The target is Translation elongation factor-like protein.

Target sequence: MGFWAKLFGRVSAEDRKTQEVGRVDTYFRKAGVVALKLNRKLEVGEEILVRGATTDFAQRVKSMQIEHEAVEAARRGAEVGIKVRYRCRPGDRVFRILPA

Starting minibinder: QEYKEKVEVKIEPDGTLIIRLRVEEKEGDDDDPNIITYEKRVRVAKKDRKKLLSFSVSEVADQIFKYKGPFASEAVNELMARMLLRKLRKLMQ

In silico complex, binder last:
């Protein structure tokens, strides 16, 4: 047990595995909602990451809509609206966080 | 070299270093590739950054980047460690 353990005991590192579920088609600024077509399933309560040239944040899916109707889950191929905390842009990628 | 295009290093406003390895797999559908990202989120206090730079790439890879995955290997871990250290050097310039 040398100074390696002391230094690396102060370095924290977390693993994260994610799966892309779609790309933002449209961001509705006034509503704070992104519209995207899912290429994988997604459920309310899951944690997502939104990433793009100017976008990099995580949040839980608190609500999700299909054709303005609230849903708790959506399948591959569904076009969904998701309320987001930060500005997004068309082409931003959306990932769900997978269990480690 | 090929993995260099699949590895990304960023720093968040709070100082967290993020190293991501992107893996693209096809699941039989050519329009919907399965994109998996393996991410190591590393916090190194500013006071410790210079100390971390004093270690070899292999030592950093062993201590920080021992992670499981279909592409986990000594070479990939060393690439990720090298890119982390390169980013830290740039931050200290």
């Amino acid at each position: 047990m040398g100074f390696w353990a002391k230094l690396f005991g102060r370095v924290s590192a977390e693993d994260r595995k994610t799966q892309e579920v779609g790309r933002v088609d449209t961001y509705f600024r006034k509503a704070g909602v992104v519209a995207l077509k899912l290429n994988r399933k997604l459920e309310v309560g899951e944690e997502i990451l939104v990433r793009g040239a100017t976008t990099d944040f995580a949040q839980r899916v608190k609500s999700m809509q299909i054709e303005h109707e609230a849903v708790e889950a959506a399948r591959r191929g569904a076009e969904v609206g998701i309320k987001v905390r930060y500005r997004c842009r068309p082409g931003d990628r959306v990932f769900r966080i997978l269990p480690a | 070299q090929e993995y260099k295009e699949k590895v990304e290093v960023k720093i968040e406003p709070d100082g967290t270093l993020i190293i991501r390895l992107r893996v693209e797999e096809k699941e039989g559908d050519d329009d919907d590739p399965n994109i998996i990202t393996y991410e190591k989120r590393v916090r190194v206090a500013k006071k410790d950054r210079k100390k971390l730079l004093s270690f070899s790439v292999s030592e950093v890879a062993d201590q920080i980047f021992k992670y499981k995955g279909p592409f986990a290997s000594e070479a990939v871990n060393e690439l990720m460690a090298r890119m982390l250290l390169r980013k830290l050097r740039k931050l200290m310039q």

All structures and binding outcomes described here are computed predictions rather than laboratory measurements.

## Reversing a charge at 51

What does K51E do in the binder's first helix? The starting design has no reliable placement on the target, so Lys51 has no contacts to report. The mutation is predicted to improve binding, and this variant becomes the reference, the running best on which new mutations are made.

Glu51 rests against the target's Leu7 and forms a salt bridge with its Arg10. A negative charge probably helps the binder settle beside an arginine that lysine would repel.

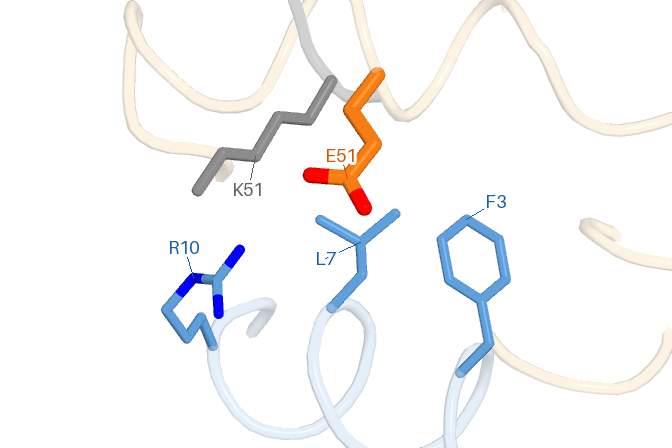
K51E, with the old side chain in gray, the new one in orange, and target residues Phe3, Leu7 and Arg10 in blue. The close-ups each come from a single predicted structure, whose polar contacts are dashed; the discussion ignores those that don't recur across predictions.

## A shorter amide at 63

Gln63, in the binder's second helix, lies against the target's Phe8. What happens when Q63N shortens it by one carbon? The variant is inferior to the reference by the score.

It has no dependable bound position. Since asparagine keeps the amide, the result suggests that glutamine's reach matters here.

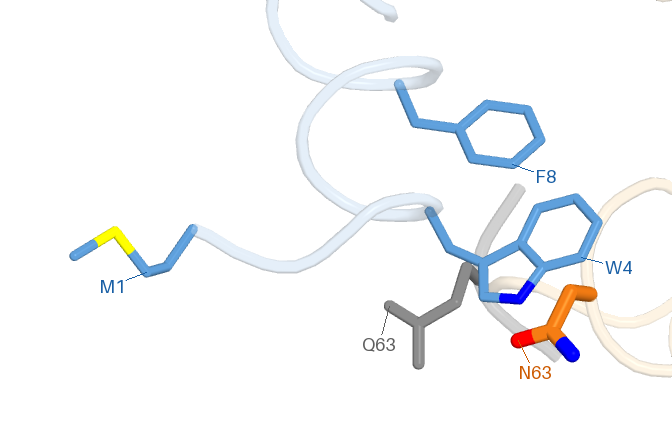
Q63N near target residues Met1, Trp4 and Phe8.

## A ring at 39

How does E39F fare in the binder's third strand? Glu39 touches the target's Arg16, shares a backbone hydrogen bond with it, and forms salt bridges with both Arg16 and Arg51 of the target. By the model, the variant is less likely to bind.

Its placement becomes uncertain. Phenylalanine could still offer the backbone bond, so the likelier cost is the missing negative charge between two arginines.

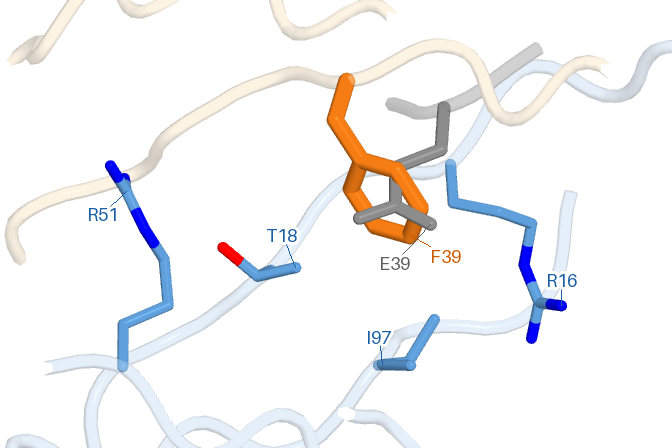
E39F with target residues Arg16, Thr18, Arg51 and Ile97.

## An acid at 63

What if Q63E keeps the shape of the binder's Gln63, which touches the target's Phe8, but adds a charge? This mutation is predicted to impair binding severely.

No convincing complex emerges. Charged groups are costly to remove from water, and an aromatic neighbor probably offers a carboxylate little in return.

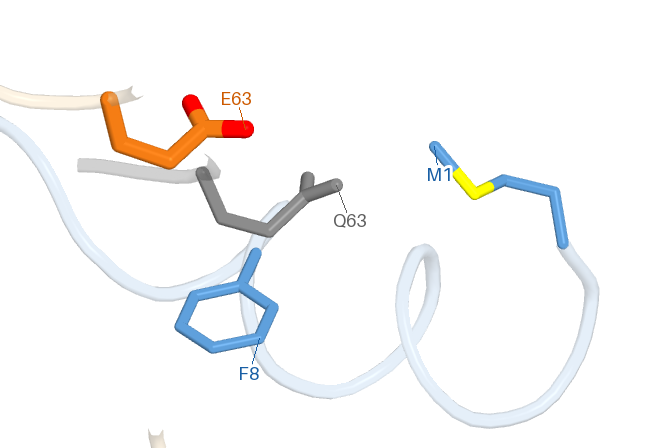
Q63E overlaid on the reference pose, beside target Met1 and Phe8.

## Isoleucine at 55

The binder's loop residue Phe55 nestles among Phe3, Trp4, Leu7 and Phe8 of the target's helix. What comes of exchanging it for another hydrophobic residue with F55I? The score rates this variant inferior.

The model cannot place it with confidence. Smaller and branched close to the backbone, isoleucine likely covers this greasy patch less well than a flat ring does.

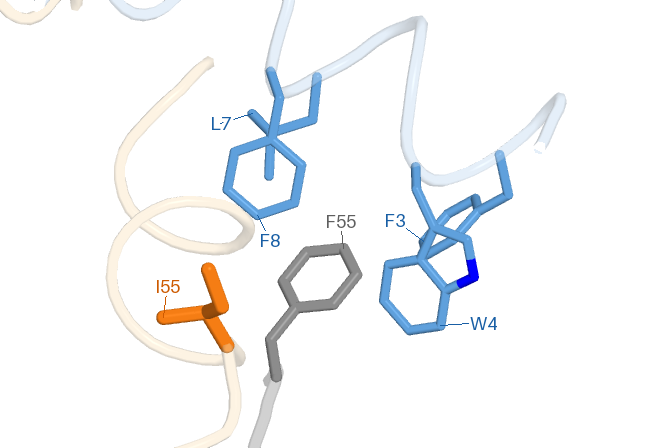
F55I overlaid on the reference pose, with target Phe3, Trp4, Leu7 and Phe8.

## Tyrosine at 44

What is the effect of V44Y, which enlarges a third-strand binder residue that touches the target's Val11? The variant is far less likely to bind, by the model.

Its contacts cannot be assigned reliably. Tyrosine may be too bulky for the space valine occupies, either against the target or within the binder's own fold.

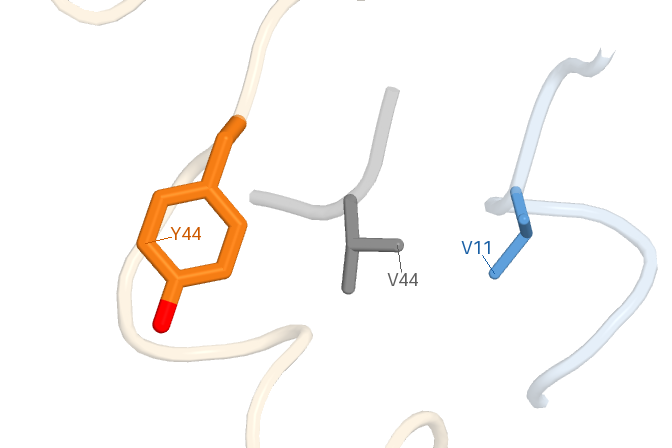
V44Y overlaid on the reference pose, next to target Val11.

## A branched side chain at 63

Given that the binder's Gln63 meets the target's hydrophobic Phe8, how does the nonpolar swap Q63I turn out? By the score, it is far inferior to the reference.

The binder no longer has a well-defined docking position. Hydrophobicity alone appears insufficient: together with the asparagine and glutamate results, this points to a preference for a long, neutral side chain without branching near the backbone.

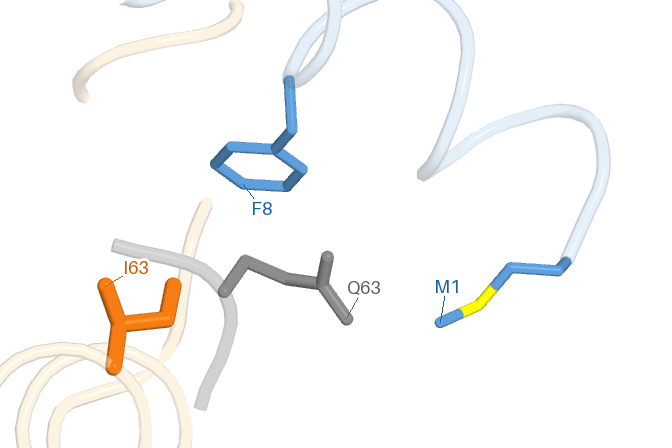
Q63I overlaid on the reference pose, near target Met1 and Phe8.

## Proline at 59

Glu59 in the binder's second helix leans on the target's Trp4. What follows from E59P? The mutation is predicted to impair binding greatly.

There is no trustworthy bound structure to inspect. Proline lacks the backbone amide hydrogen used in helical bonding and restricts the chain, so it may distort this helix as well as alter the tryptophan contact.

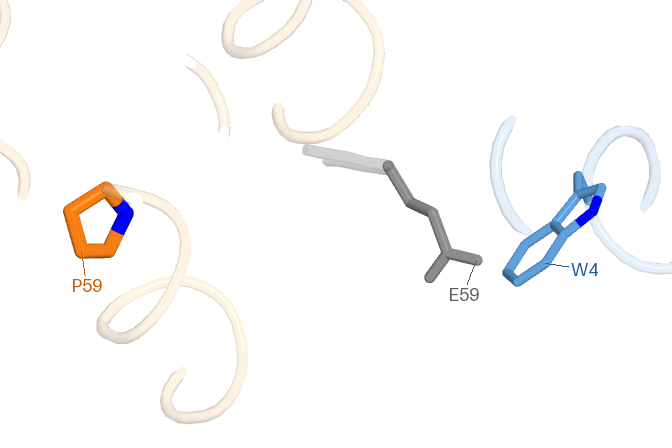
E59P overlaid on the reference pose, alongside target Trp4.

## A ring at 51

What happens when E51F puts an aromatic ring where the binder's Glu51 touches target Leu7 and pairs with target Arg10? The model finds this variant less likely to bind.

Its position on the target is unresolved. Although the target's helix is rich in aromatic residues, any added packing apparently fails to make up for the lost charge.

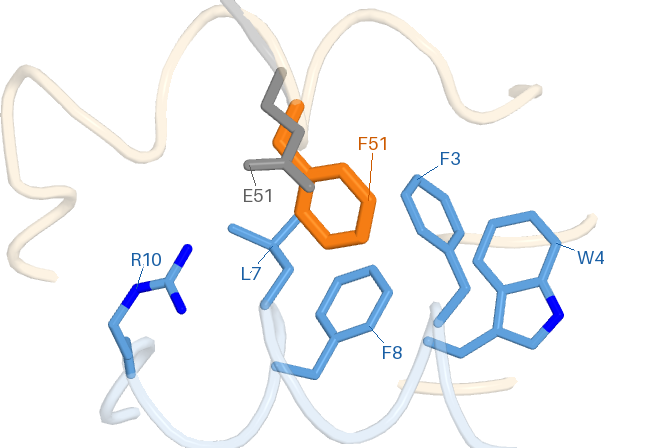
E51F overlaid on the reference pose, with target Phe3, Trp4, Leu7, Phe8 and Arg10.

## Histidine at 36

Ile36, on the binder's third strand, sits against the target's Lys17 and Gln19. How does the more polar I36H do with these neighbors? It is predicted to impair binding.

The model gives no firm arrangement for the pair. Lysine and glutamine have polar tips but hydrocarbon stems, which isoleucine may fit better. Isoleucine also favors a strand conformation more than histidine does.

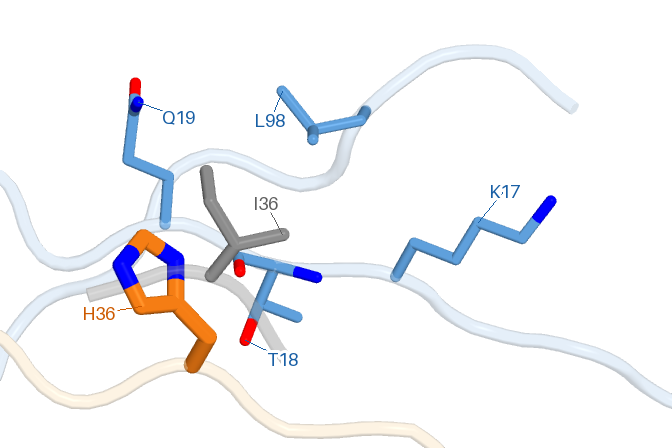
I36H among target residues Lys17, Thr18, Gln19 and Leu98.

## Valine at 51

What about E51V, a small hydrophobic replacement for the binder glutamate that contacts the target's Leu7 and Arg10? The variant comes out inferior by the score.

It cannot be docked reliably. Lysine, phenylalanine and valine all trail glutamate here, which suggests that the negative charge is what helps in this reference.

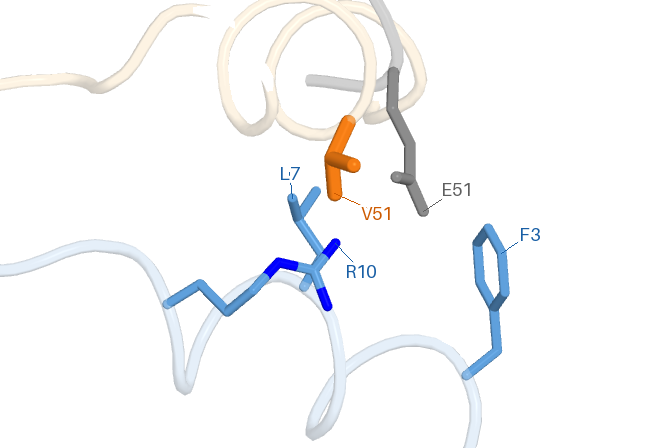
E51V overlaid on the reference pose, near target Phe3, Leu7 and Arg10.

## Leucine at 80

Met80, in the binder's third helix, makes no consistent contact with the target. What does M80L do? It is predicted to improve binding greatly, and the variant becomes the new reference, carrying both K51E and M80L.

Leu80 has no consistent target contact either, but the binder shifts its position. Its Arg20 leaves the like-charged target Arg51 and forms a salt bridge with target Glu14, while its Glu24 gains one with target Arg93. In exchange, the binder's Asp30 loses its bridge to target Arg76, and the binder's Arg22 now lies near target Arg51.

Leucine may adjust the binder's internal packing and thereby how its surface meets the target, though contacts at position 80 do not explain the gain.

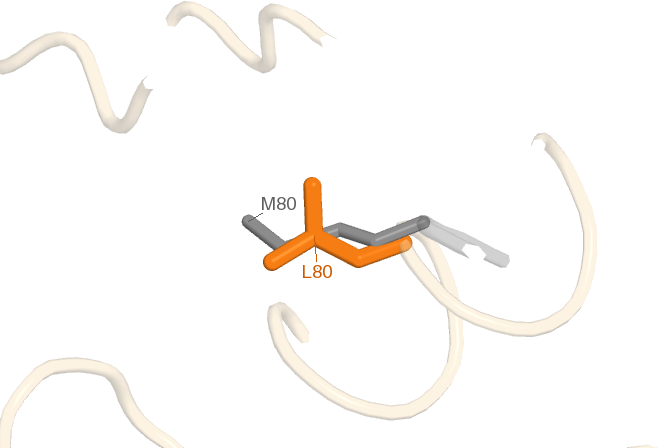
M80L, with no target residue close enough to be drawn.

## Threonine at 41

The binder's Arg41, in the third strand, lies along the target's Glu14, forms a salt bridge with it, and makes a backbone hydrogen bond to target Asp15. What results from R41T? By the model, binding is far less likely than for the new reference.

Thr41 makes only a backbone-to-backbone hydrogen bond with target Glu14. Elsewhere, the binder's Arg20 loses its bridge to that glutamate, and its Tyr67 comes away from target Trp4 and Ala5. Removing the long, positive side chain seems to loosen the interface well beyond one site.

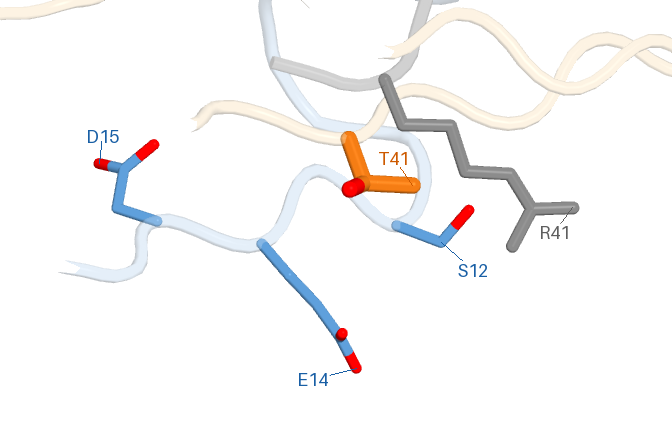
R41T with target residues Ser12, Glu14 and Asp15.

## Tyrosine at 41

How does R41Y fare, putting a large, neutral residue in place of the binder arginine that pairs with target Glu14 and hydrogen-bonds to target Asp15? The score marks it as far inferior.

Tyr41 keeps the packing and the backbone hydrogen bond, but not the salt bridge. The binder also loses the bridges from its Glu39 to target Arg16 and its Asp48 to target Lys6, along with the contact between its Phe71 and target Arg16. Both replacements at 41 suggest that positive charge matters, and bulk appears to be no substitute.

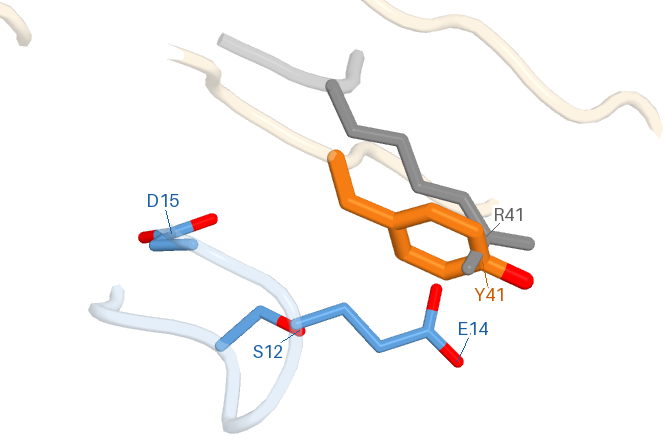
R41Y beside target residues Ser12, Glu14 and Asp15.

## Asparagine at 71

From a binder loop, Phe71 presses against the target's Asp15, Arg16, Lys17 and Ala100. What does F71N do on this largely charged surface? The mutation is predicted to impair binding sharply.

No clear binding mode remains. The ring probably supplies broad contact with the backbone and side-chain stems of these residues, which a small amide cannot match.

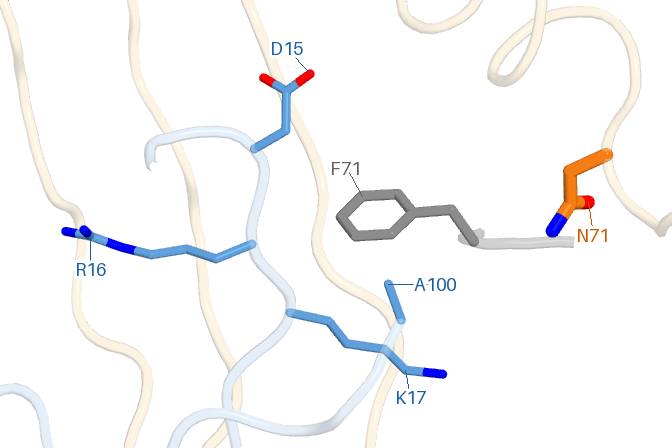
F71N overlaid on the reference pose, with target Asp15, Arg16, Lys17 and Ala100.

## Valine at 55

In the current reference, the binder's Phe55 touches the target's Phe3 and Trp4. What happens with F55V? This variant is much less likely to bind, by the model.

The prediction leaves its placement in doubt. As with isoleucine earlier, a smaller, branched side chain seems unable to stand in for a ring against the target's aromatic residues.

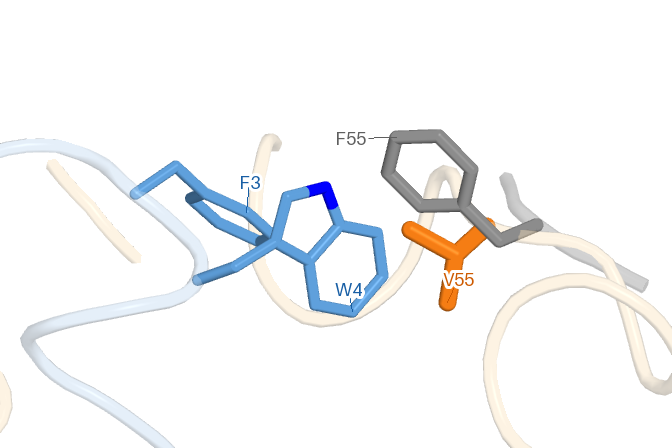
F55V overlaid on the reference pose, beside target Phe3 and Trp4.

## Tyrosine at 64

What does I64Y do in the binder's second helix, where Ile64 abuts the target's Phe8? The variant is far inferior by the score.

It yields no credible bound arrangement. Several binder side chains already surround that phenylalanine, so tyrosine may crowd them or bury its hydroxyl without a partner.

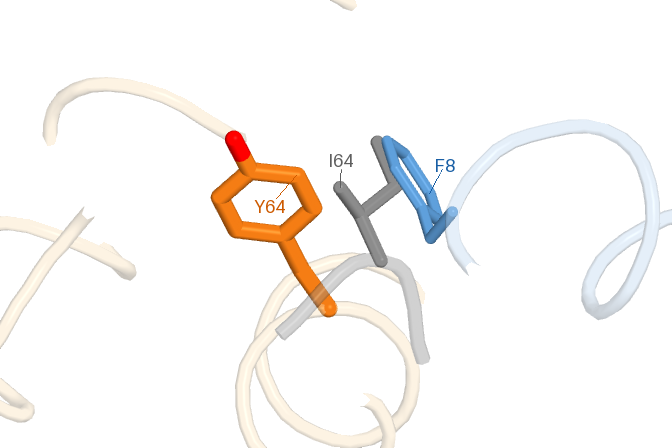
I64Y next to target residue Phe8.

## What this target wants

The best design carries K51E and M80L. It is far superior to the start by the score, and its interface is predicted with confidence.

Final sequence: QEYKEKVEVKIEPDGTLIIRLRVEEKEGDDDDPNIITYEKRVRVAKKDRKELLSFSVSEVADQIFKYKGPFASEAVNELLARMLLRKLRKLMQ

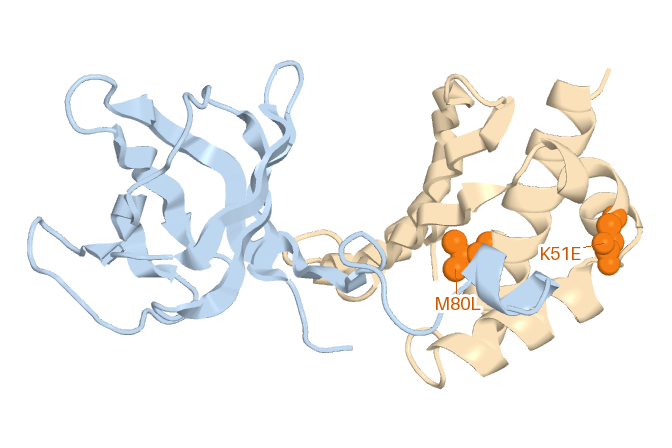
The final complex, with the target in pale blue, the binder in pale orange, and the side chains changed by K51E and M80L as orange spheres.

The predictions favor a close-fitting, mostly hydrophobic cradle for the target's helical Phe3, Trp4, Leu7 and Phe8. The binder builds it from Val42, Leu52, Phe55, Val60, Gln63, Ile64, Tyr67 and Leu84. Among the residues tried, the model prefers an aromatic ring at 55, neutral glutamine at 63 and compact isoleucine at 64.

They also favor pairing between the chains' backbones, with binder Ile35, Thr37 and Glu39 hydrogen-bonded to target Glu20, Thr18 and Arg16. Around this seam, the preferred binder has an acid at 39 for target Arg16 and Arg51, arginine at 41 for target Glu14, and hydrophobic Ile36 and Phe71, despite their mostly polar neighbors.

Glutamate is favored at binder position 51, although in the final pose it touches target Phe3 and the earlier bridge to target Arg10 is absent. Leucine is favored at 80, a reminder that positions without a steady target contact can matter a great deal.

The changes to avoid, by these predictions, are removing the binder's charges at 39, 41 or 51, shrinking its rings at 55 or 71, and introducing tyrosine at 44 or 64, histidine at 36 or proline at 59.